The target is a DUF1330 domain-containing protein from Hyphomicrobiales.

Target sequence, numbered from its first residue: MHLVQILLPRADNTGRPFGREDFDRVKEDLASRFDGVTAYLQAPAEGQWQDGEQSSTDEIVIFEVMVDDVDLPDWRKRRAELERRFRQDTVIARYMPMALL

Starting design, a nanobody (VHH) numbered the same way: QVQLVETGGGSVQAGDSLTLSCAASERDPSISMYGWYRQVPGKEREPVAALIVRNDEPNYADSVEGRFTISRDNAKNTMYLRMSSLKPEDTAVYYCAAKGRYGPGNRYNYWGQGTQVTVSS

Computed backbone of the complex, before any changes:
């Protein structure tokens, strides 16, 4: 089985923050197709783990999905849509083998 | 390793125009986004403009939209920020930045040393 990760910024490339609704939509879109969707925030270096007061320019929201097989054409389409929606040069979408204990 | 060098900073009066240049030391085909940032002493560095390399798609901070233009000349490995209708609040050190395609979000890999822009009333 595989873990798929999608990395999205909390702000666009000129610092305008995305709202919770933008990330809720991503979660809902993934949950409509897959089980076990999780999302978490990856903040920059230690000392920047502050409630809502951190610069959103460097913060990344990570969505994780566990799948048996990776449908590459489907994920490439999803990545391309997210690049447009989040005004990104590239969206990091990657997968790695995994096993549940 | 790509090095970025800004030029074109200086002192001007409100209403004037100024163009900043950012020369890259070498072509790097992995660069996927360029940015201009500015910093006022005592404040955090803030984004001003960004350019997605794939389609030359520009974006601007609200404070500069309609006055500033980001562009690039691929043959010269140079990015530009044309600033018009300058205001005293545009006074800052301006930094150019570049991001490779493996960098997540808005985390830039390469930064210039900065160039001072001063706008007098």
């Amino acid at each position: 089985m595989h873990l798929v990760q999608i990395l999205l910024p909390r702000a666009d490339n000129t610092g305008r923050p995305f709202g919770r609704e933008d990330f809720d939509r991503v979660k809902e879109d993934l949950a409509s197709r897959f089980d076990g969707v999780t999302a978490y925030l990856q903040a920059p270096a230690e000392g920047q783990w502050q409630d809502g007061e951190q610069s959103s320019t460097d913060e990344i929201v990570i969505f994780e999905v566990m799948v048996d097989d990776v449908d590459l054409p489907d994920w490439r389409k999803r990545r391309a849509e997210l690049e447009r929606r989040f005004r990104q040069d590239t969206v990091i979408a990657r997968y790695m083998p995994m096993a549940l204990l | 390793q790509v090095q970025l060098v800004e030029t074109g900073g200086g002192s001007v009066q409100a209403g004037d125009s100024l163009t900043l240049s950012c020369a890259a030391s070498e072509r790097d085909p992995s660069i996927s986004m360029y940015g201009w940032y500015r910093q006022v002493p005592g404040k955090e560095r803030e984004p001003v403009a960004a350019l997605i390399v794939r389609n030359d798609e520009p974006n601007y901070a609200d404070s500069v939209e309609g006055r500033f233009t980001i562009s690039r000349d691929n043959a010269k490995n140079t990015m530009y920020l044309r600033m018009s209708s300058l205001k005293p609040e545009d006074t800052a050190v301006y930094y150019c930045a570049a991001k490779g395609r493996y960098g997540p979000g808005n985390r830039y890999n390469y930064w210039g040393q900065g160039t001072q822009v001063t706008v007098s009333s």

Both the structures and the shifts in binding described below were computed by a predictive model; nothing was measured in a laboratory.

The first candidate was S32A/A50L, with one change in CDR1 and one in CDR2. It was predicted to bind far more weakly than the starting design, which stayed as the baseline. In that baseline, S32 hydrogen-bonded to the target's D89 and the small A50 sat against the target's N13. The model could not place the altered complex dependably, so no new contacts can be read. The larger leucine may have been hard to fit at position 50, but the pair doesn't show which change mattered more.

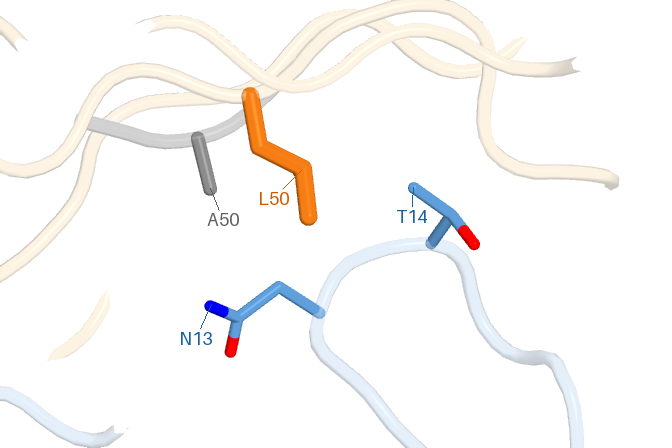
Change A50L, with the old side chain in gray, the new one in orange and the target's N13 and T14 in blue. The close-ups each come from a single predicted structure, whose polar contacts are dashed; the text counts only contacts that most of the models share.

Next came M33R/P104I, pairing a change in CDR1 with one in CDR3. The result was a predicted gain, and both changes were carried into the baseline. M33 had rested against the target's N13 and D89. R33 kept those contacts and added a salt bridge with D89 and a hydrogen bond to Q88. At position 104, proline had touched the target's I60, while isoleucine reached both L7 and I60. The new positive charge facing a negative aspartate probably helped, though the share owed to each change is unknown.

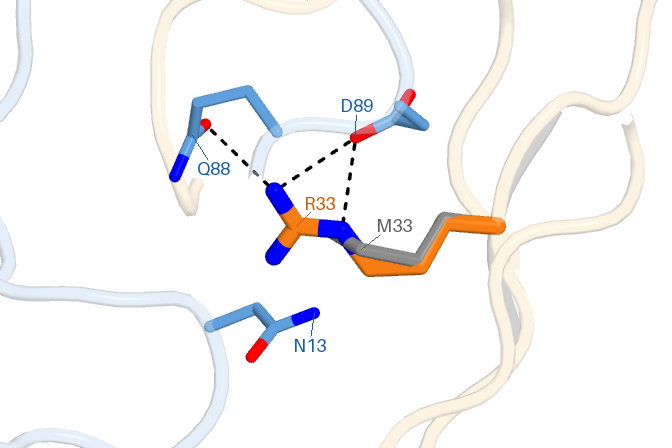
Change M33R, with the target's N13, Q88 and D89.

The following candidate carried a single change in CDR3, N106Q. It was predicted to bind more tightly, and Q106 joined the baseline. N106 had hydrogen-bonded to the backbone of the target's A11 and D12. Q106 kept both bonds, added others to N13 and Q88, and lay against P9. Glutamine has the same amide group as asparagine on a longer side chain, which may explain the wider set of partners. The nanobody's N59 lost its contacts with T14, yet the overall prediction still improved.

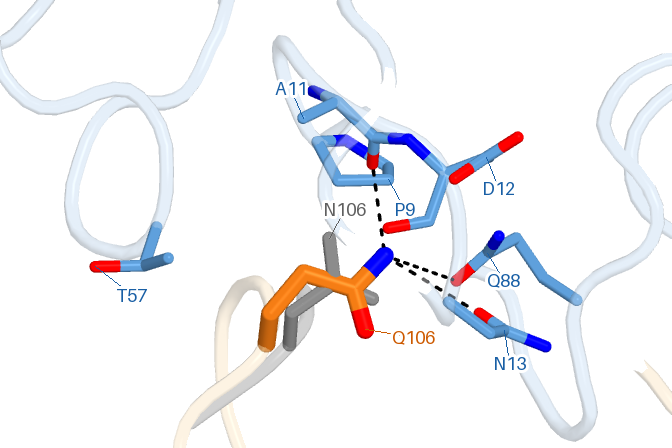
Change N106Q, with the target's P9, A11, D12, N13, T57 and Q88.

Y102L, also in CDR3, replaced an aromatic side chain with a smaller aliphatic one. No real shift in binding was predicted, and the baseline kept Y102. Tyrosine had made only marginal contact with the target's I92, and leucine did the same. With so little touching the target before or after, this side chain probably had little to contribute directly.

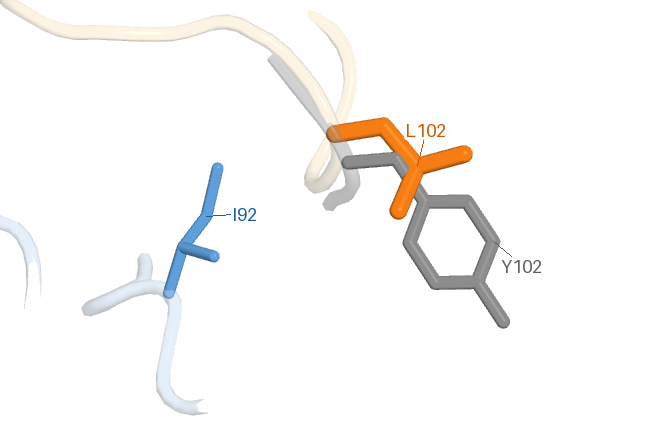
Change Y102L, with the target's I92.

R33L/R101S altered CDR1 and CDR3 together. This was a predicted loss, and the baseline was unchanged. L33 still lay against the target's N13 and D89 but gave up the salt bridge with D89 and the hydrogen bonds to N13 and Q88. At position 101, the backbone hydrogen bond to T90 survived the switch to serine. Leucine's lack of charge beside D89 is a likely part of the explanation, although Q106 also lost hydrogen bonds to D12 and N13, and the two changes were not separated.

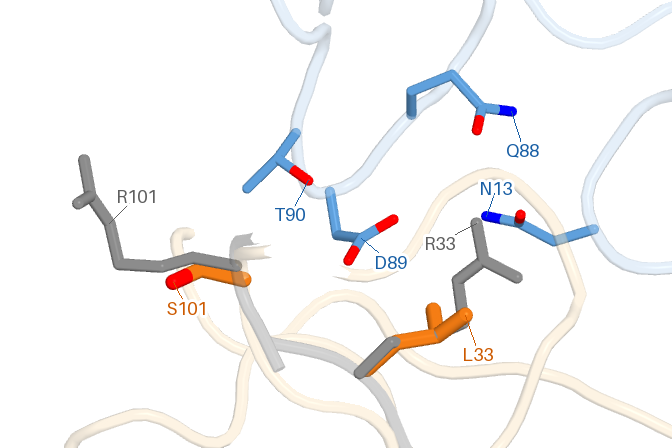
Changes R33L and R101S, with the target's N13, Q88, D89 and T90.

A50L/R107D brought leucine back to CDR2 and put a negative charge in CDR3. The candidate was predicted to bind far more weakly, so neither change was kept. In the baseline, A50 only grazed the target's N13, while R107 formed a salt bridge with D58. No dependable placement came out of the model for the altered complex. An aspartate at 107 would bring a second negative charge toward D58, which could repel it, but A50L was present too and the loss can't be assigned.

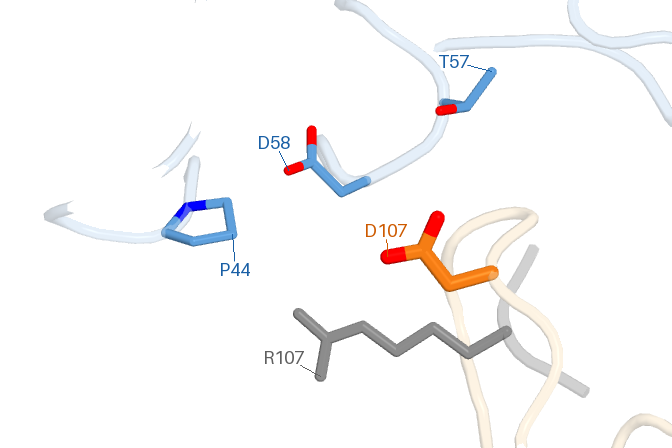
Change R107D, with the target's P44, T57 and D58.

R33Q/R54K tested milder replacements for two arginines, one in CDR1 and one in CDR2. The outcome was a large predicted loss, and both arginines stayed in the baseline. Q33 held its hydrogen bond to the target's N13 but lost the one to Q88 and the salt bridge with D89. K54 kept a salt bridge with E83 and a hydrogen bond to the backbone of D89, but not the one to the backbone of Q88. The missing positive charge at 33 probably hurt; how much K54 added is unclear.

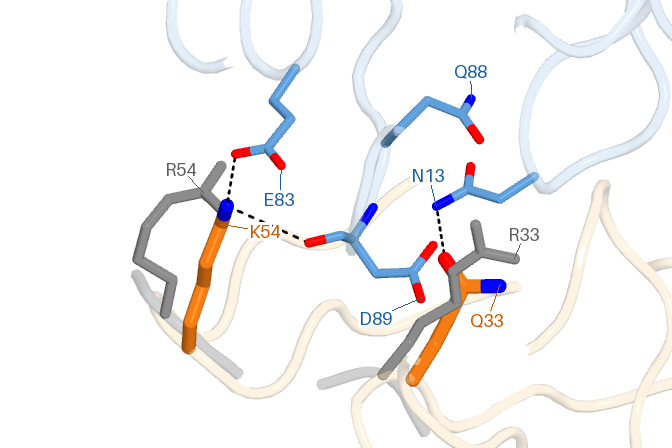
Changes R33Q and R54K, with the target's N13, E83, Q88 and D89.

S32G/R101N trimmed a side chain in CDR1 and removed a charge in CDR3. It was predicted to bind more weakly, and the baseline stood. S32 had hydrogen-bonded to the target's D89, whereas G32 only brushed it. N101 made slight contact with T90 and no longer offered the backbone hydrogen bond that R101 had. Glycine has no side chain with which to replace serine's polar contact, a plausible cause, but the change at 101 may have contributed.

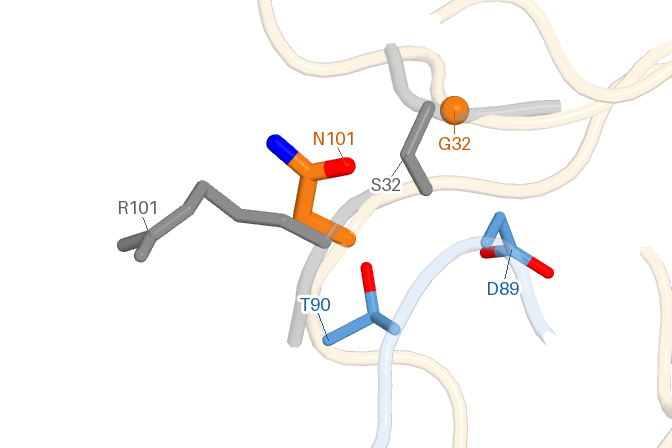
Changes S32G and R101N, with the target's D89 and T90.

A50Q was tried alone, placing a longer, polar side chain in CDR2. A large loss was predicted, and A50 remained in the baseline. The alanine had made only light contact with the target's N13, yet replacing it left the model without a dependable placement. Since this was the only change, the predicted loss belongs to it. Glutamine's size is the likeliest problem, because it needs more room than alanine.

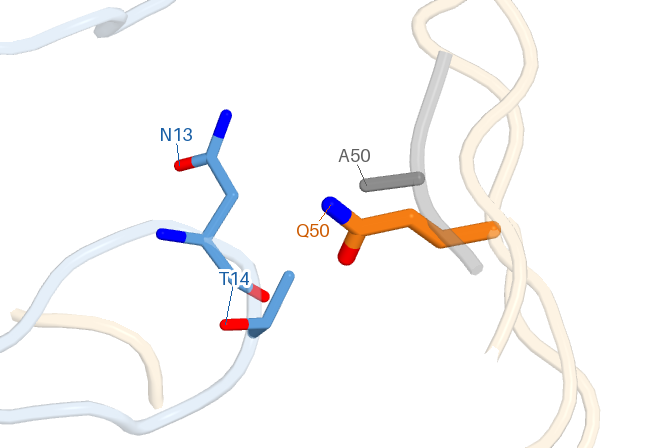
Change A50Q, with the target's N13 and T14.

N59A/G103Q shortened a CDR2 side chain and added one in CDR3. The pair gave a predicted gain, and both changes entered the baseline. N59 had hydrogen-bonded to the target's N13, but A59 only skimmed T14. At 103, glycine and glutamine alike made marginal contact with I92. Elsewhere, the backbone of Y60 gained a hydrogen bond to T14, and R101 exchanged its backbone hydrogen bond to T90 for side-by-side contact with that residue. These contacts don't clearly explain the improvement, nor do they show which change supplied it.

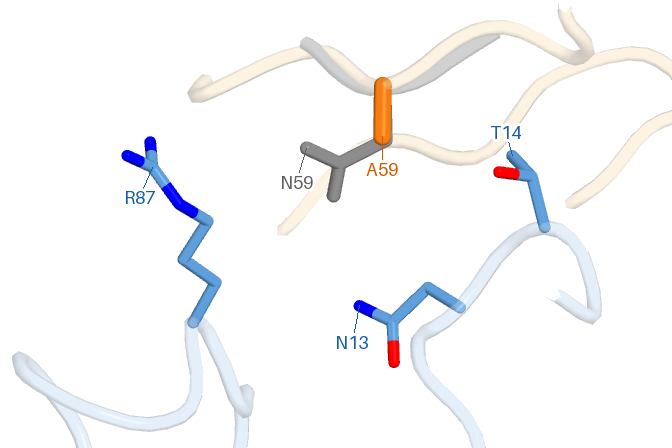
Change N59A, with the target's N13, T14 and R87.

R54G/A59V made two changes within CDR2. It was predicted to bind far more weakly, leaving the baseline as it was. R54 had hydrogen-bonded to the backbone of the target's Q88 and D89, and G54 had no lasting contact with the target. V59, by contrast, sat more firmly against T14 than alanine had. The loss of arginine's hydrogen bonds is the more likely cause, since glycine has no side chain to make them, though V59 cannot be cleared.

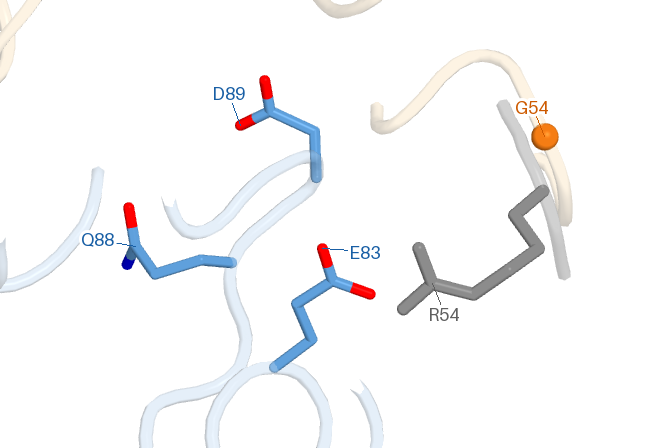
Change R54G, with the target's E83, Q88 and D89.

S32N/A59H combined a polar swap in CDR1 with a bulkier, aromatic residue in CDR2. The prediction was a loss, and neither change was adopted. N32 hydrogen-bonded to the target's T90 but gave up the contacts serine had with D89. H59 lay against N13. Nearby, R33 lost its packing against D89, and R54 lost its hydrogen bond to the backbone of Q88. New contacts did not make up for those losses, perhaps because the larger side chains disturbed their neighbors.

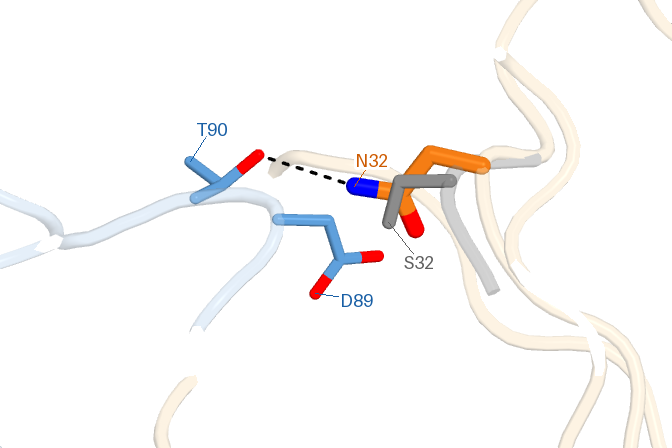
Change S32N, with the target's D89 and T90.

R101K/R107S changed two arginines in CDR3. The candidate was predicted to bind about as well as the baseline, which was retained. K101 kept the positive charge and touched the target's T90 through a backbone hydrogen bond. S107 only grazed D58, so the salt bridge there was gone. That bridge may therefore add little to the predicted binding, unless K101 compensated for its absence.

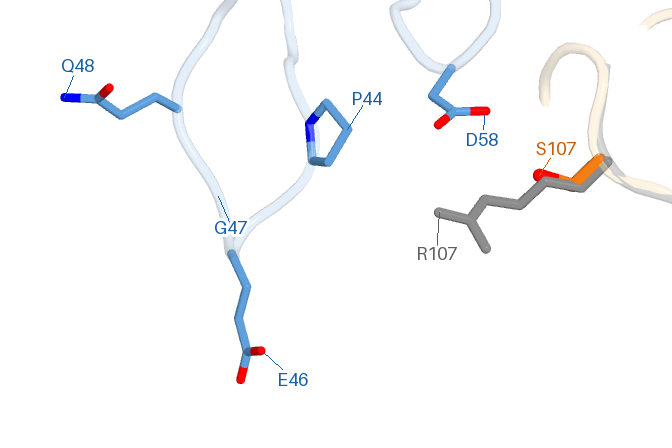
Change R107S, with the target's P44, E46, G47, Q48 and D58.

R54D/R101V reversed a charge in CDR2 and removed one in CDR3. A large loss was predicted, and the baseline did not move. D54 had no lasting contact with the target, in place of arginine's hydrogen bonds to the backbone of Q88 and D89. V101 made light contact with T90 and I92. A negative residue at 54 would sit in a region that includes the target's E83 and D89, so repulsion is a reasonable suspicion, with the share due to V101 unknown.

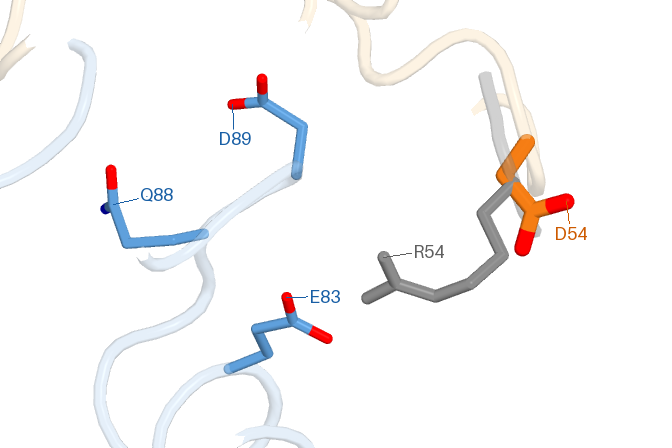
Change R54D, with the target's E83, Q88 and D89.

I104Y/R107L placed an aromatic and an aliphatic side chain in CDR3. Predicted binding was essentially level, and the baseline kept I104 and R107. Y104 still touched the target's L7 but met I92 instead of I60. L107 barely reached D58 and lost the salt bridge. Tyrosine probably served because its ring can also rest against greasy residues.

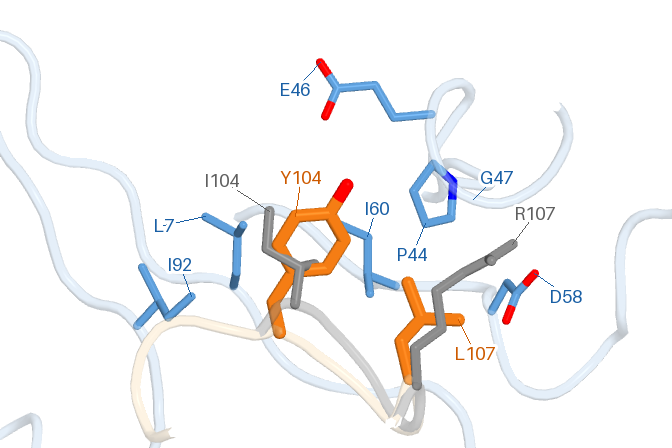
Changes I104Y and R107L, with the target's L7, P44, E46, G47, D58, I60 and I92.

Q106N returned CDR3 position 106 to its original residue, now in a changed setting. No meaningful difference was predicted, and Q106 stayed in the baseline. N106 kept a hydrogen bond to the backbone of the target's D12 but lost those to A11, N13 and Q88, along with the contact with P9. The advantage glutamine had shown earlier was not evident here, so its value may depend on the residues around it. The contacts alone don't explain why so many could go at no predicted cost.

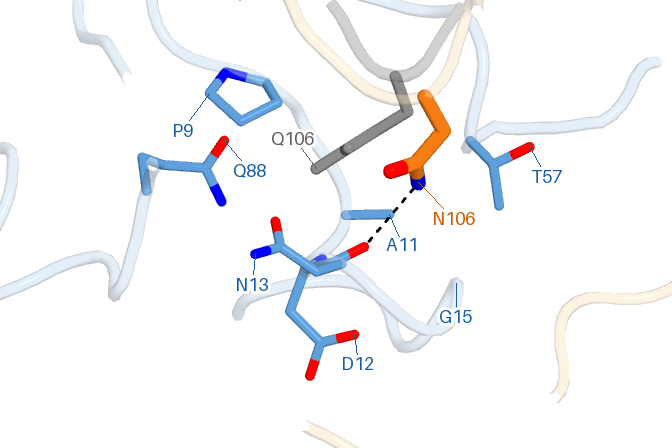
Change Q106N, with the target's P9, A11, D12, N13, G15, T57 and Q88.

R33H/A50Q changed CDR1 and CDR2 at once. It was predicted to bind far more weakly, and the baseline was untouched. R33 had a salt bridge with the target's D89 and hydrogen bonds to N13 and Q88, while A50 lightly touched N13 and T14. The model again found no dependable placement. A50Q had brought a large predicted loss by itself, so this pair says little about histidine at 33.

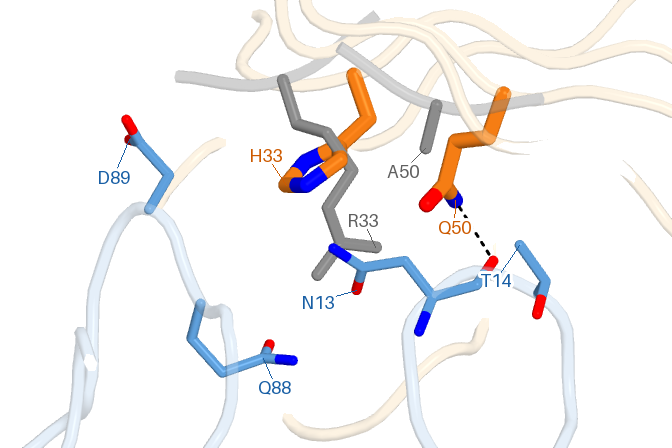
Changes R33H and A50Q, with the target's N13, T14, Q88 and D89.

I52S/R101I put a small polar residue in CDR2 and a greasy one in CDR3. The result was a large predicted loss, and both changes were dropped. I52 had lain against the target's Q88 and D89, but S52 only brushed D89. I101 made slight contact with T90 and I92. K99 also lost its salt bridge with D89. Serine's smaller side chain offers less surface for packing, a likely factor, though the two changes were not tested apart.

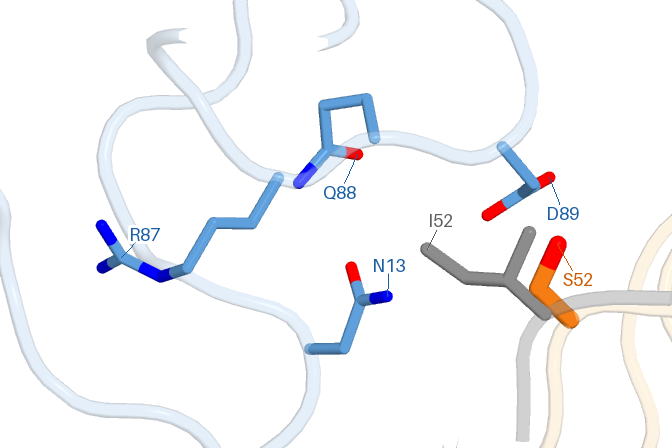
Change I52S, with the target's N13, R87, Q88 and D89.

S32I/Q106F replaced polar side chains in CDR1 and CDR3 with greasy ones. It was predicted to bind far more weakly, so the baseline kept S32 and Q106. Those residues had hydrogen-bonded to the target's D89 and to A11, D12, N13 and Q88, respectively. No dependable placement was produced for the altered complex. Neither new side chain can form hydrogen bonds, which probably suits this polar surface poorly, but the effects of the two cannot be divided.

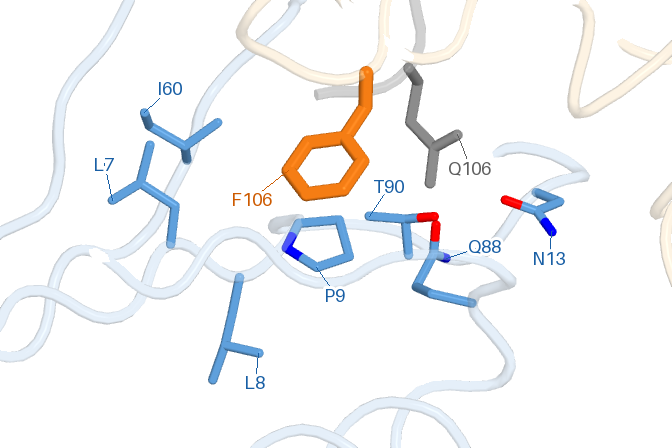
Change Q106F, with the target's L7, L8, P9, N13, I60, Q88 and T90.

The overall best was thus the baseline carrying M33R/P104I, N106Q and N59A/G103Q, predicted to bind far more tightly than the starting design.

Best design: QVQLVETGGGSVQAGDSLTLSCAASERDPSISRYGWYRQVPGKEREPVAALIVRNDEPAYADSVEGRFTISRDNAKNTMYLRMSSLKPEDTAVYYCAAKGRYQIGQRYNYWGQGTQVTVSS

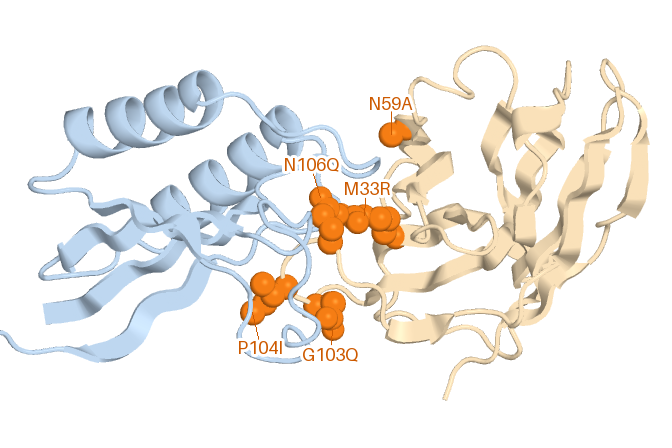
The whole final complex, with the target in pale blue, the nanobody in pale orange and the side chains that differ from the start as orange spheres.

For this target, the predictions favored a binder that met the negative D89 and its neighbor Q88 with positive and polar side chains. Arginine at 33 was the clearest example: it arrived with a predicted gain, and every candidate that replaced it was predicted to do worse, though always alongside another change. Arginine at 54 followed the same pattern, with lysine, glycine and aspartate all appearing in candidates with large predicted losses. Serine at 32 also looked worth keeping, as alanine, glycine, asparagine and isoleucine each came with a loss, never in isolation. Isoleucine at 52 appeared useful for packing, on the evidence of one paired change.

Position 50 called for something small. Glutamine alone brought a large predicted loss, and both pairs containing leucine did too. At 59, alanine was favored over asparagine only in company with Q103, while valine and histidine came in weaker pairs.

In CDR3, position 104 suited a greasy or aromatic side chain facing L7 and its neighbors. Position 106 accepted glutamine or asparagine, with glutamine's benefit depending on the setting; phenylalanine was doubtful. Position 107 tolerated serine or leucine in pairs, so its salt bridge with D58 seemed dispensable, but aspartate there was a risk. Position 101 tolerated lysine in one pair, and position 102 accepted leucine.

Some contacts were never tested by a change: the salt bridges from D62 and E65 to the target's R16, and the one from K99 to D89. Their opposite charges made them sensible to preserve. E44, lying near the target's E53 with the same negative charge, was an untested spot where a neutral or positive residue might have been worth trying.